# Designing a minibinder for Sphingobium cellulose synthase

The target is cellulose synthase from Sphingobium, possibly a single domain of it.

Target sequence: MSEVMRRLMPDQSASGDPKGLALLVAMTAAEIWNTATPAQAHGFFLAVGRKLAAAEPMDDATDLTLLATRANKLWAALDWGHVIFCMEQEGIAIRHQGLPPALDGDVEGLWSEVISAVLEGAYDSWFRALGSGDTLVTRRVDFNGGALDLWHGR

Starting binder: MSEKEKKDIEDEKRVAELTAELKQITKEAKDLMKSGDKNKKKIKKLAKEIFKISDEILELIKGKKRVSYHILRLRLLNMFEEFEKFL

The predicted pose of the binder on its target:
Amino acid sequence: MSEVMRRLMPDQSASGDPKGLALLVAMTAAEIWNTATPAQAHGFFLAVGRKLAAAEPMDDATDLTLLATRANKLWAALDWGHVIFCMEQEGIAIRHQGLPPALDGDVEGLWSEVISAVLEGAYDSWFRALGSGDTLVTRRVDFNGGALDLWHGR
Amino acid sequence: MSEKEKKDIEDEKRVAELTAELKQITKEAKDLMKSGDKNKKKIKKLAKEIFKISDEILELIKGKKRVSYHILRLRLLNMFEEFEKFL
Repeated sequence: MSEVMRRLMPDQSASGDPKGLALLVAMTAAEIWNTATPAQAHGFFLAVGRKLAAAEPMDDATDLTLLATRANKLWAALDWGHVIFCMEQEGIAIRHQGLPPALDGDVEGLWSEVISAVLEGAYDSWFRALGSGDTLVTRRVDFNGGALDLWHGR
Repeated sequence: MSEKEKKDIEDEKRVAELTAELKQITKEAKDLMKSGDKNKKKIKKLAKEIFKISDEILELIKGKKRVSYHILRLRLLNMFEEFEKFL
């Protein structure tokens, strides 16, 4: 059982109001973007994504079908949609769909920047563990309507 | 175990051997490149060996679905470009 799944296990003594938790996340993101450069704020949520990936290792996924199956088990548990990987000549297209389109209390509209940076960090970490090292890149291609396109490759 | 599975296991072992050899030779070549043109003849010799090993790796992983092999192919392409630009 992964660390993420342990954190998600029902705890009858630990229940918070979803509205209050969403507001806390939104205000935390707003404070980070207000006090840091956009690159620093992005880097913060990249690091959150790397922490998520460390809690759910994927280094035993031998092909993209198995990697997608493993990742989609995680995303379903988080209610963060699902991912499809497309092998291409110069890299791997990462198509992540069904993300929550908004976060309650996010008047600044930062949710897309937060969740895309978290996912970028997670996928980058998983592909590094699968052999990419520091010579391949992970980057955002597009984010539209709860659908996030990323790239891992040359 | 099918004949395809036996060949895939043998190929996996050979890819690992060649990758380890390639890592050592590539490190040597990159260290020499830090000295600029001083060592260009030796770097060219190492690059020829690197390309030969890389071509053997590429043939062994051709058409296989393992994600680590696809990543390896992409890394080899970056390495070819790096040496081409230097030489």

All structures and effects described here come from computation, not from experiment.

## The third helix and its neighbors

Round 1 makes R75Y in the binder's third helix, where the arginine hydrogen-bonds to the backbone of target G131 and rests against S132 and L136. The change is predicted to diminish binding sharply, and the starting binder remains the working design. No reliable complex emerges, perhaps because a rigid ring cannot follow arginine's path to that backbone.

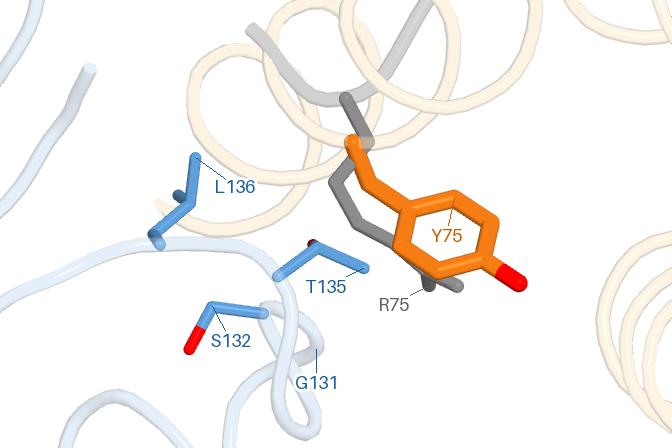
R75Y beside target G131, S132, T135 and L136, with the old side chain in gray, the new one in orange and target residues in blue. Here and below, any dashes link polar atoms that lie close in one sampled model; only those that persist from model to model count as bonds in the text.

Round 2 combines L58W/K65Q/V67I/I71L. Binder L58 has no stable contact, and K65 only grazes target T62 and D63. Binder V67 shares a backbone hydrogen bond with target T62 and touches D63, L64 and L130, while I71 lies against target L130, G131 and S132.

The variant outperforms the start in silico and becomes the working design. W58 now covers target M87, E88 and Q89, and Q65 forms a backbone hydrogen bond with target L64. I67 reaches target I92, and L71 adds target F127. Binder D55 and I61 also engage, with target Q89 and M87 respectively. The broader interface probably helps, though the gain belongs to the four changes together.

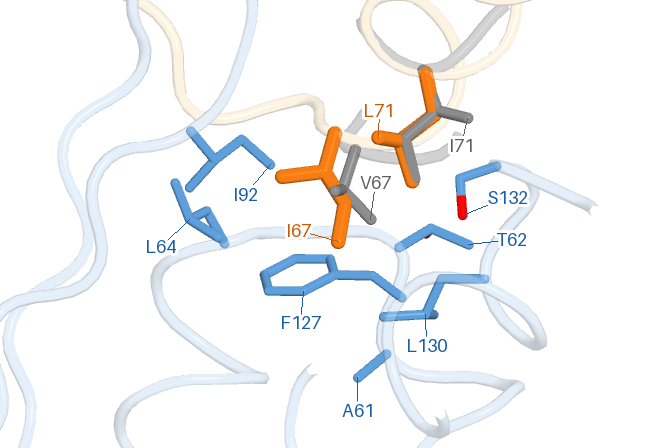
V67I and I71L among target A61, T62, L64, I92, F127, L130 and S132.

Round 3 tries L71I/L74G/L77F/E81N. Binder L71 sits on target F127 and L130–S132, and L74 on target E90, L136 and R154. Binder L77 also touches R154, with which E81 forms a salt bridge. The predicted effect is strongly negative, and the set is dropped. With no dependable pose, the cause is uncertain, but glycine removes a nonpolar side chain and asparagine removes a complementary charge.

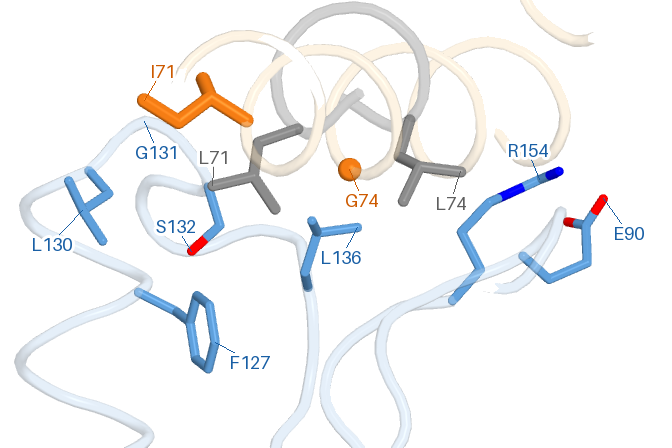
L71I and L74G, laid onto the earlier design's pose, near target E90, F127, L130–S132, L136 and R154.

Round 4 pairs L71I/R75K, changing the leucine against target F127 and the arginine bonded to the backbone of target G131. The pair is predicted to be deleterious and is not kept. K75 preserves the hydrogen bond, but I71 loses F127, and binder W58 slips off target M87 and E88. Even these conservative changes seem to alter the fit.

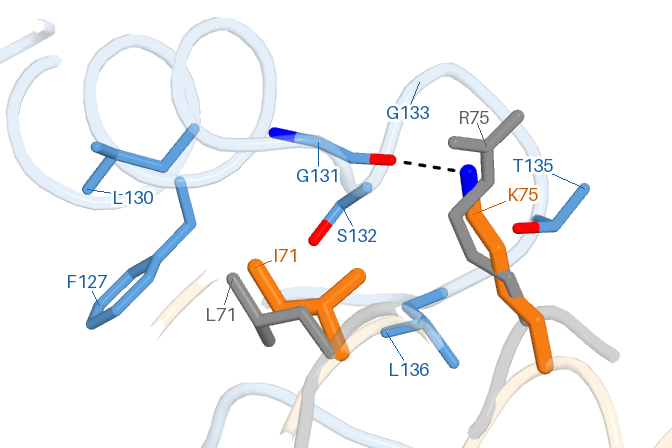
L71I and R75K beside target F127, L130–G133, T135 and L136.

Round 5 tests R73Q, replacing a binder arginine that hydrogen-bonds to the backbone of target Q89. It is predicted to be neutral, so the working design keeps R73. Q73 finds no lasting partner, suggesting that the bond is dispensable. Binder D55 and W58 also lose contacts while I67 and L71 gain some, so such shifts need not signal harm.

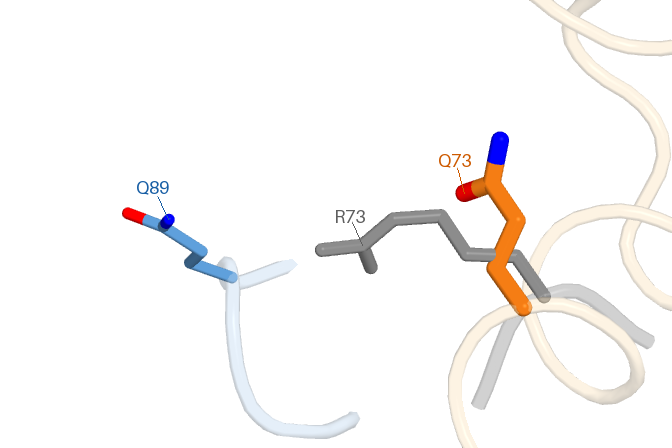
R73Q next to target Q89.

In round 6, L71K/L74Q replaces the binder leucines that lie against target F127 and L130, and against target E90, L136 and R154. The variant underperforms badly in silico and is discarded. It has no trustworthy pose. A likely cause is the cost of burying charged and polar groups against nonpolar target residues.

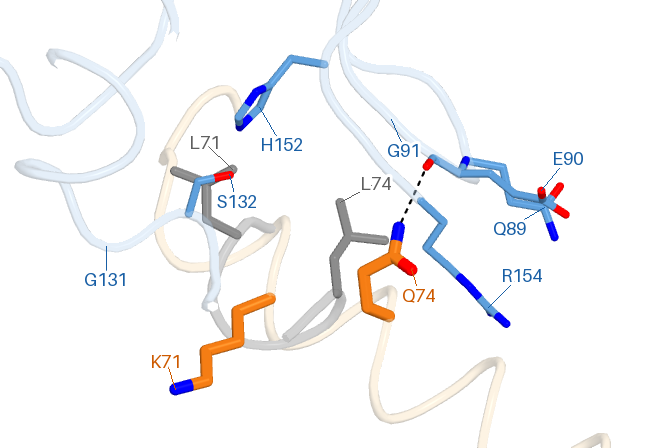
L71K and L74Q with target Q89–G91, G131, S132, H152 and R154.

Round 7 makes L71I alone, at the leucine touching target F127 and L130–S132. This is predicted to diminish binding, and leucine stays. I71 keeps the other contacts but again misses F127. Isoleucine branches closer to the backbone, so its shape probably suits this site less well. The change could explain round 4 without any contribution from R75K.

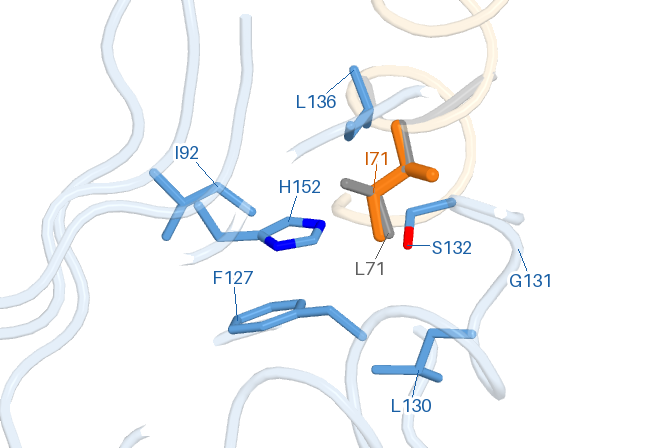
L71I amid target I92, F127, L130–S132, L136 and H152.

## Around target Q89, E90 and R154

Round 8 introduces L77M/M79D. Binder L77 leans on target R154, and M79 has no consistent contact. The pair is predicted to boost binding and joins the working design. M77 still leans on R154, D79 just brushes target T135, and binder L74 picks up target G91. These small differences do not clearly explain the gain.

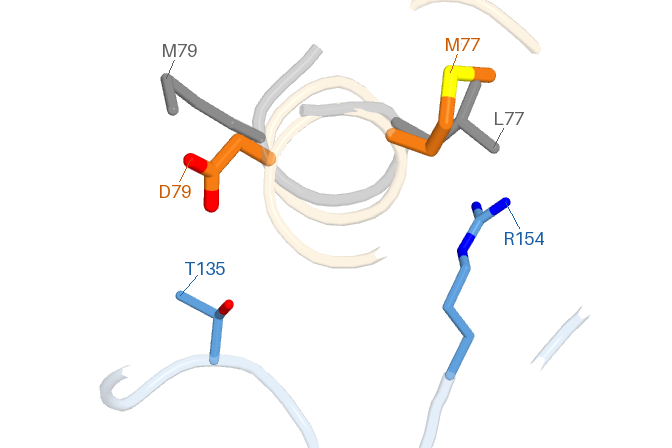
L77M and M79D near target T135 and R154.

Round 9 applies W58L/I61V to the binder's second helix, where W58 covers target M87–Q89 and I61 touches M87. The predicted effect is negative, and both original residues are retained. Neither smaller side chain holds a contact, and the bonds from binder D55 and Q65 disappear. This helix appears to need long side chains to reach the target.

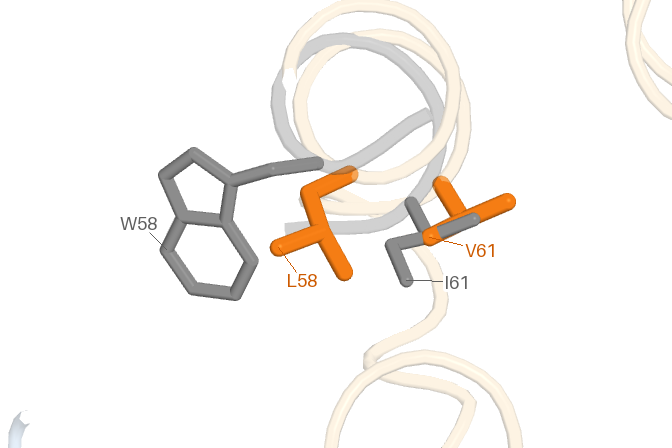
W58L and I61V, with the old binder laid onto the new pose and no target residue near enough to draw.

Round 10 tries R73F/N78I. Binder R73 bonds to the backbone of target Q89, while N78 bonds to that of target T135 and touches L136 and R154. The variant underperforms in silico and is set aside. Both new side chains touch the same partners but cannot hydrogen-bond, and binder H70 loses its bond to target E88. Since R73Q is tolerated, N78I is a reasonable suspect, although the phenylalanine may also contribute.

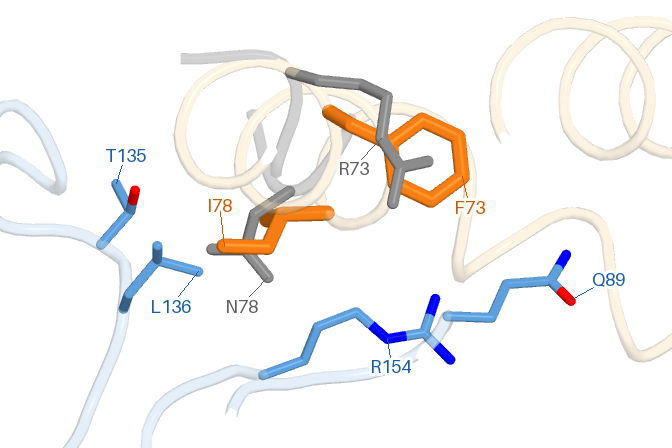
R73F and N78I with target Q89, T135, L136 and R154.

Round 11 makes F80K, at a binder position with no regular target contact. The change is predicted to be beneficial and enters the working design. K80 forms a salt bridge with target E90 and lies against target R154. The new ion pair apparently outweighs any repulsion from that arginine, whose charge may be partly offset by binder E81.

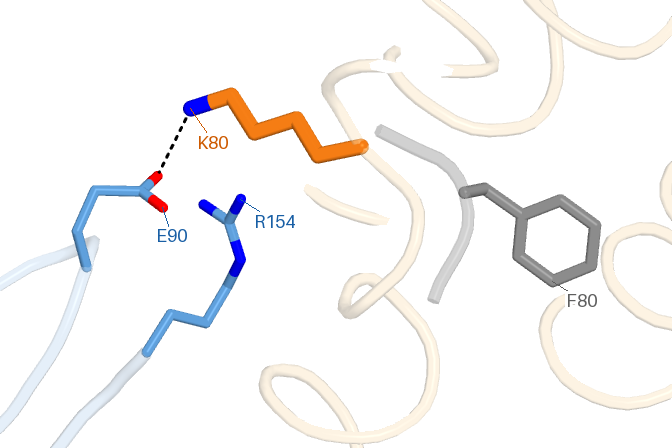
F80K near target E90 and R154, with the old binder laid onto the new pose.

## The binder's loop and flanking helices

Round 12 tests Q65I in the binder's loop, where glutamine rests on target L64 and shares a backbone hydrogen bond with it. The predicted effect is large and negative, so Q65 stays. I65 keeps the bond but lies against target D63 instead, and binder I67 loses target D63 and L67. A branched, nonpolar residue may be a poor neighbor for the aspartate, though the contacts hardly explain so large a drop.

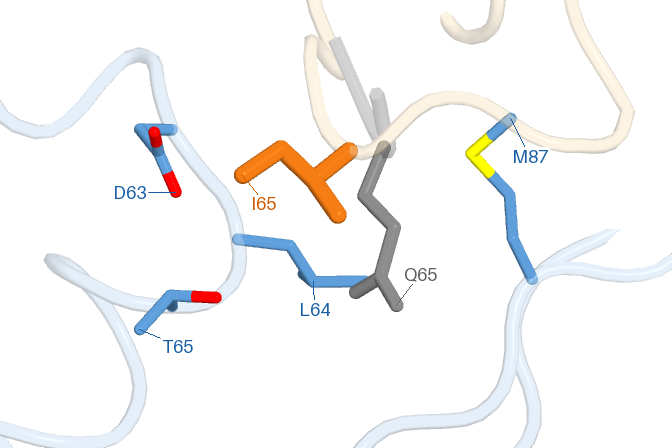
Q65I beside target D63, L64, T65 and M87.

Round 13 makes E81Q, neutralizing the binder's salt-bridge partner for target R154. It is predicted to be strongly deleterious and is rejected. Q81 still hydrogen-bonds to R154, but binder D55 and W58 lose contacts farther away. Because glutamine is nearly the same size, the charge is probably what matters, especially with binder K80 close to the same arginine.

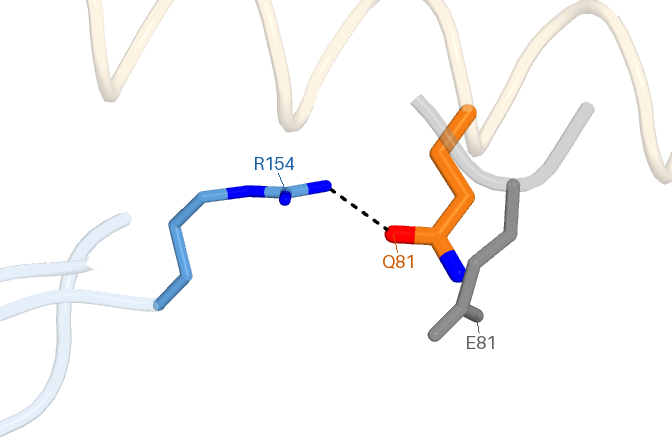
E81Q facing target R154.

Round 14 combines K64N/K80Y. Binder K64 only skims target D63, whereas K80 pairs with target E90 and touches R154. The variant is predicted to diminish binding and is not adopted. N64 remains marginal, and Y80, like the original phenylalanine, has no stable contact. Losing the salt bridge is the likelier cause, consistent with round 11.

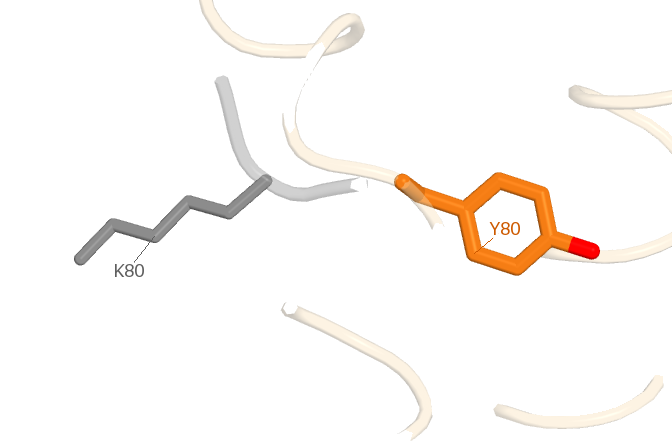
K80Y, with the old binder laid onto the new pose and no target residue within drawing range.

Round 15 makes W58N, replacing the ring that spans target M87, E88 and Q89. This underperforms in silico, and tryptophan remains. N58 makes no sustained contact, binder D55 and I61 disengage, and Q65 loses its backbone bond. Together with round 9, this suggests that the large ring helps seat the second helix.

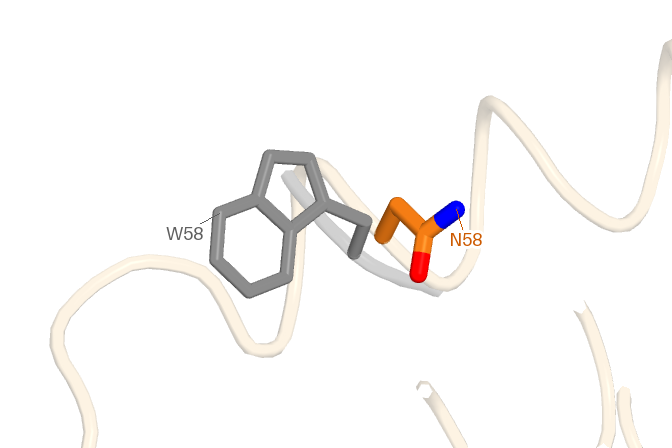
W58N, with the old binder laid onto the new pose and no target residue close enough to show.

Round 16 tries S68N/H70Y/L71M/R75K. Binder S68 grazes target L130, while H70 touches target M87, Q89 and I92 and bonds to the backbones of E88 and G91. Binder L71 lies on target L130–S132, and R75 bonds to G131 and touches S132 and L136.

The set is predicted to diminish binding greatly and is dropped. N68 stays peripheral, Y70 keeps both hydrogen bonds, and M71 trades target L130 for I92, F127 and H152. K75 loses its bond, and binder D55 and W58 lose contacts. No single change can be blamed, but reaching F127 is evidently not enough.

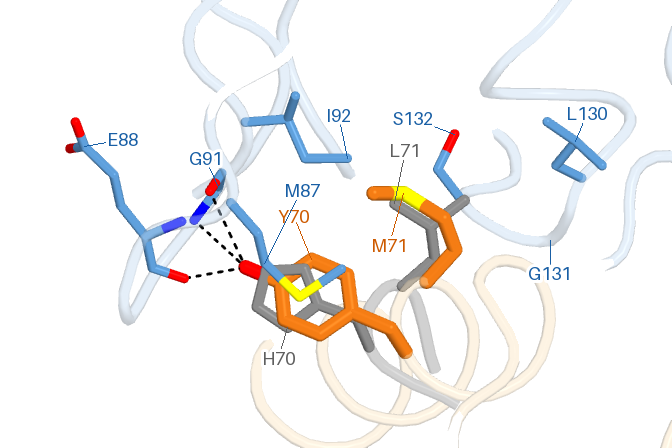
H70Y and L71M among target M87, E88, G91, I92 and L130–S132.

## What the target asks of a binder

The best design is the one from round 11, carrying L58W/K65Q/V67I/I71L/L77M/M79D/F80K. It far outperforms the start in silico, with a confidently modelled interface.

Final binder: MSEKEKKDIEDEKRVAELTAELKQITKEAKDLMKSGDKNKKKIKKLAKEIFKISDEIWELIKGKQRISYHLLRLRLMNDKEEFEKFL

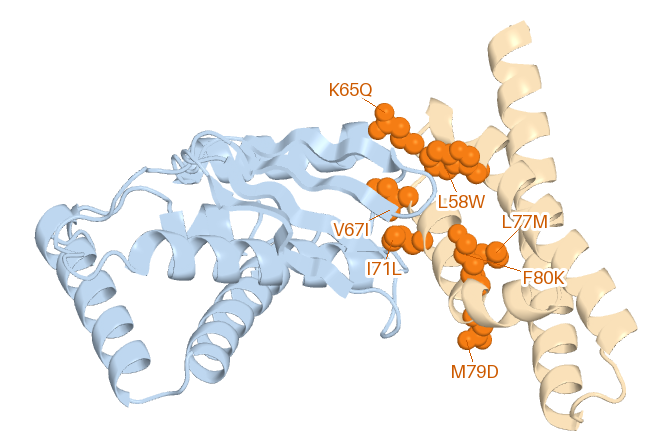
The final complex, with the target in pale blue, the binder in pale orange and side chains that differ from the start as orange spheres.

The predictions favor a nonpolar center on the binder's third helix: leucine at 71 against target L130–S132, supported by I67 near target L64 and by L74 on target L136. Around it, binder H70 and R75 hydrogen-bond to the target's backbone, while the similar bond from R73 appears optional.

At one end, the predictions favor complementary charges, with binder E81 paired to target R154 and K80 to target E90. At the other, they favor a large ring at binder 58 over target M87–Q89, backed by I61, and glutamine in the loop at 65.

The single changes they disfavor are tyrosine at 75, isoleucine at 65 or 71, asparagine at 58 and a neutral glutamine at 81. With less certainty, since these appear only in combinations, they also argue against shrinking L74, making 71 and 74 polar, or making N78 nonpolar.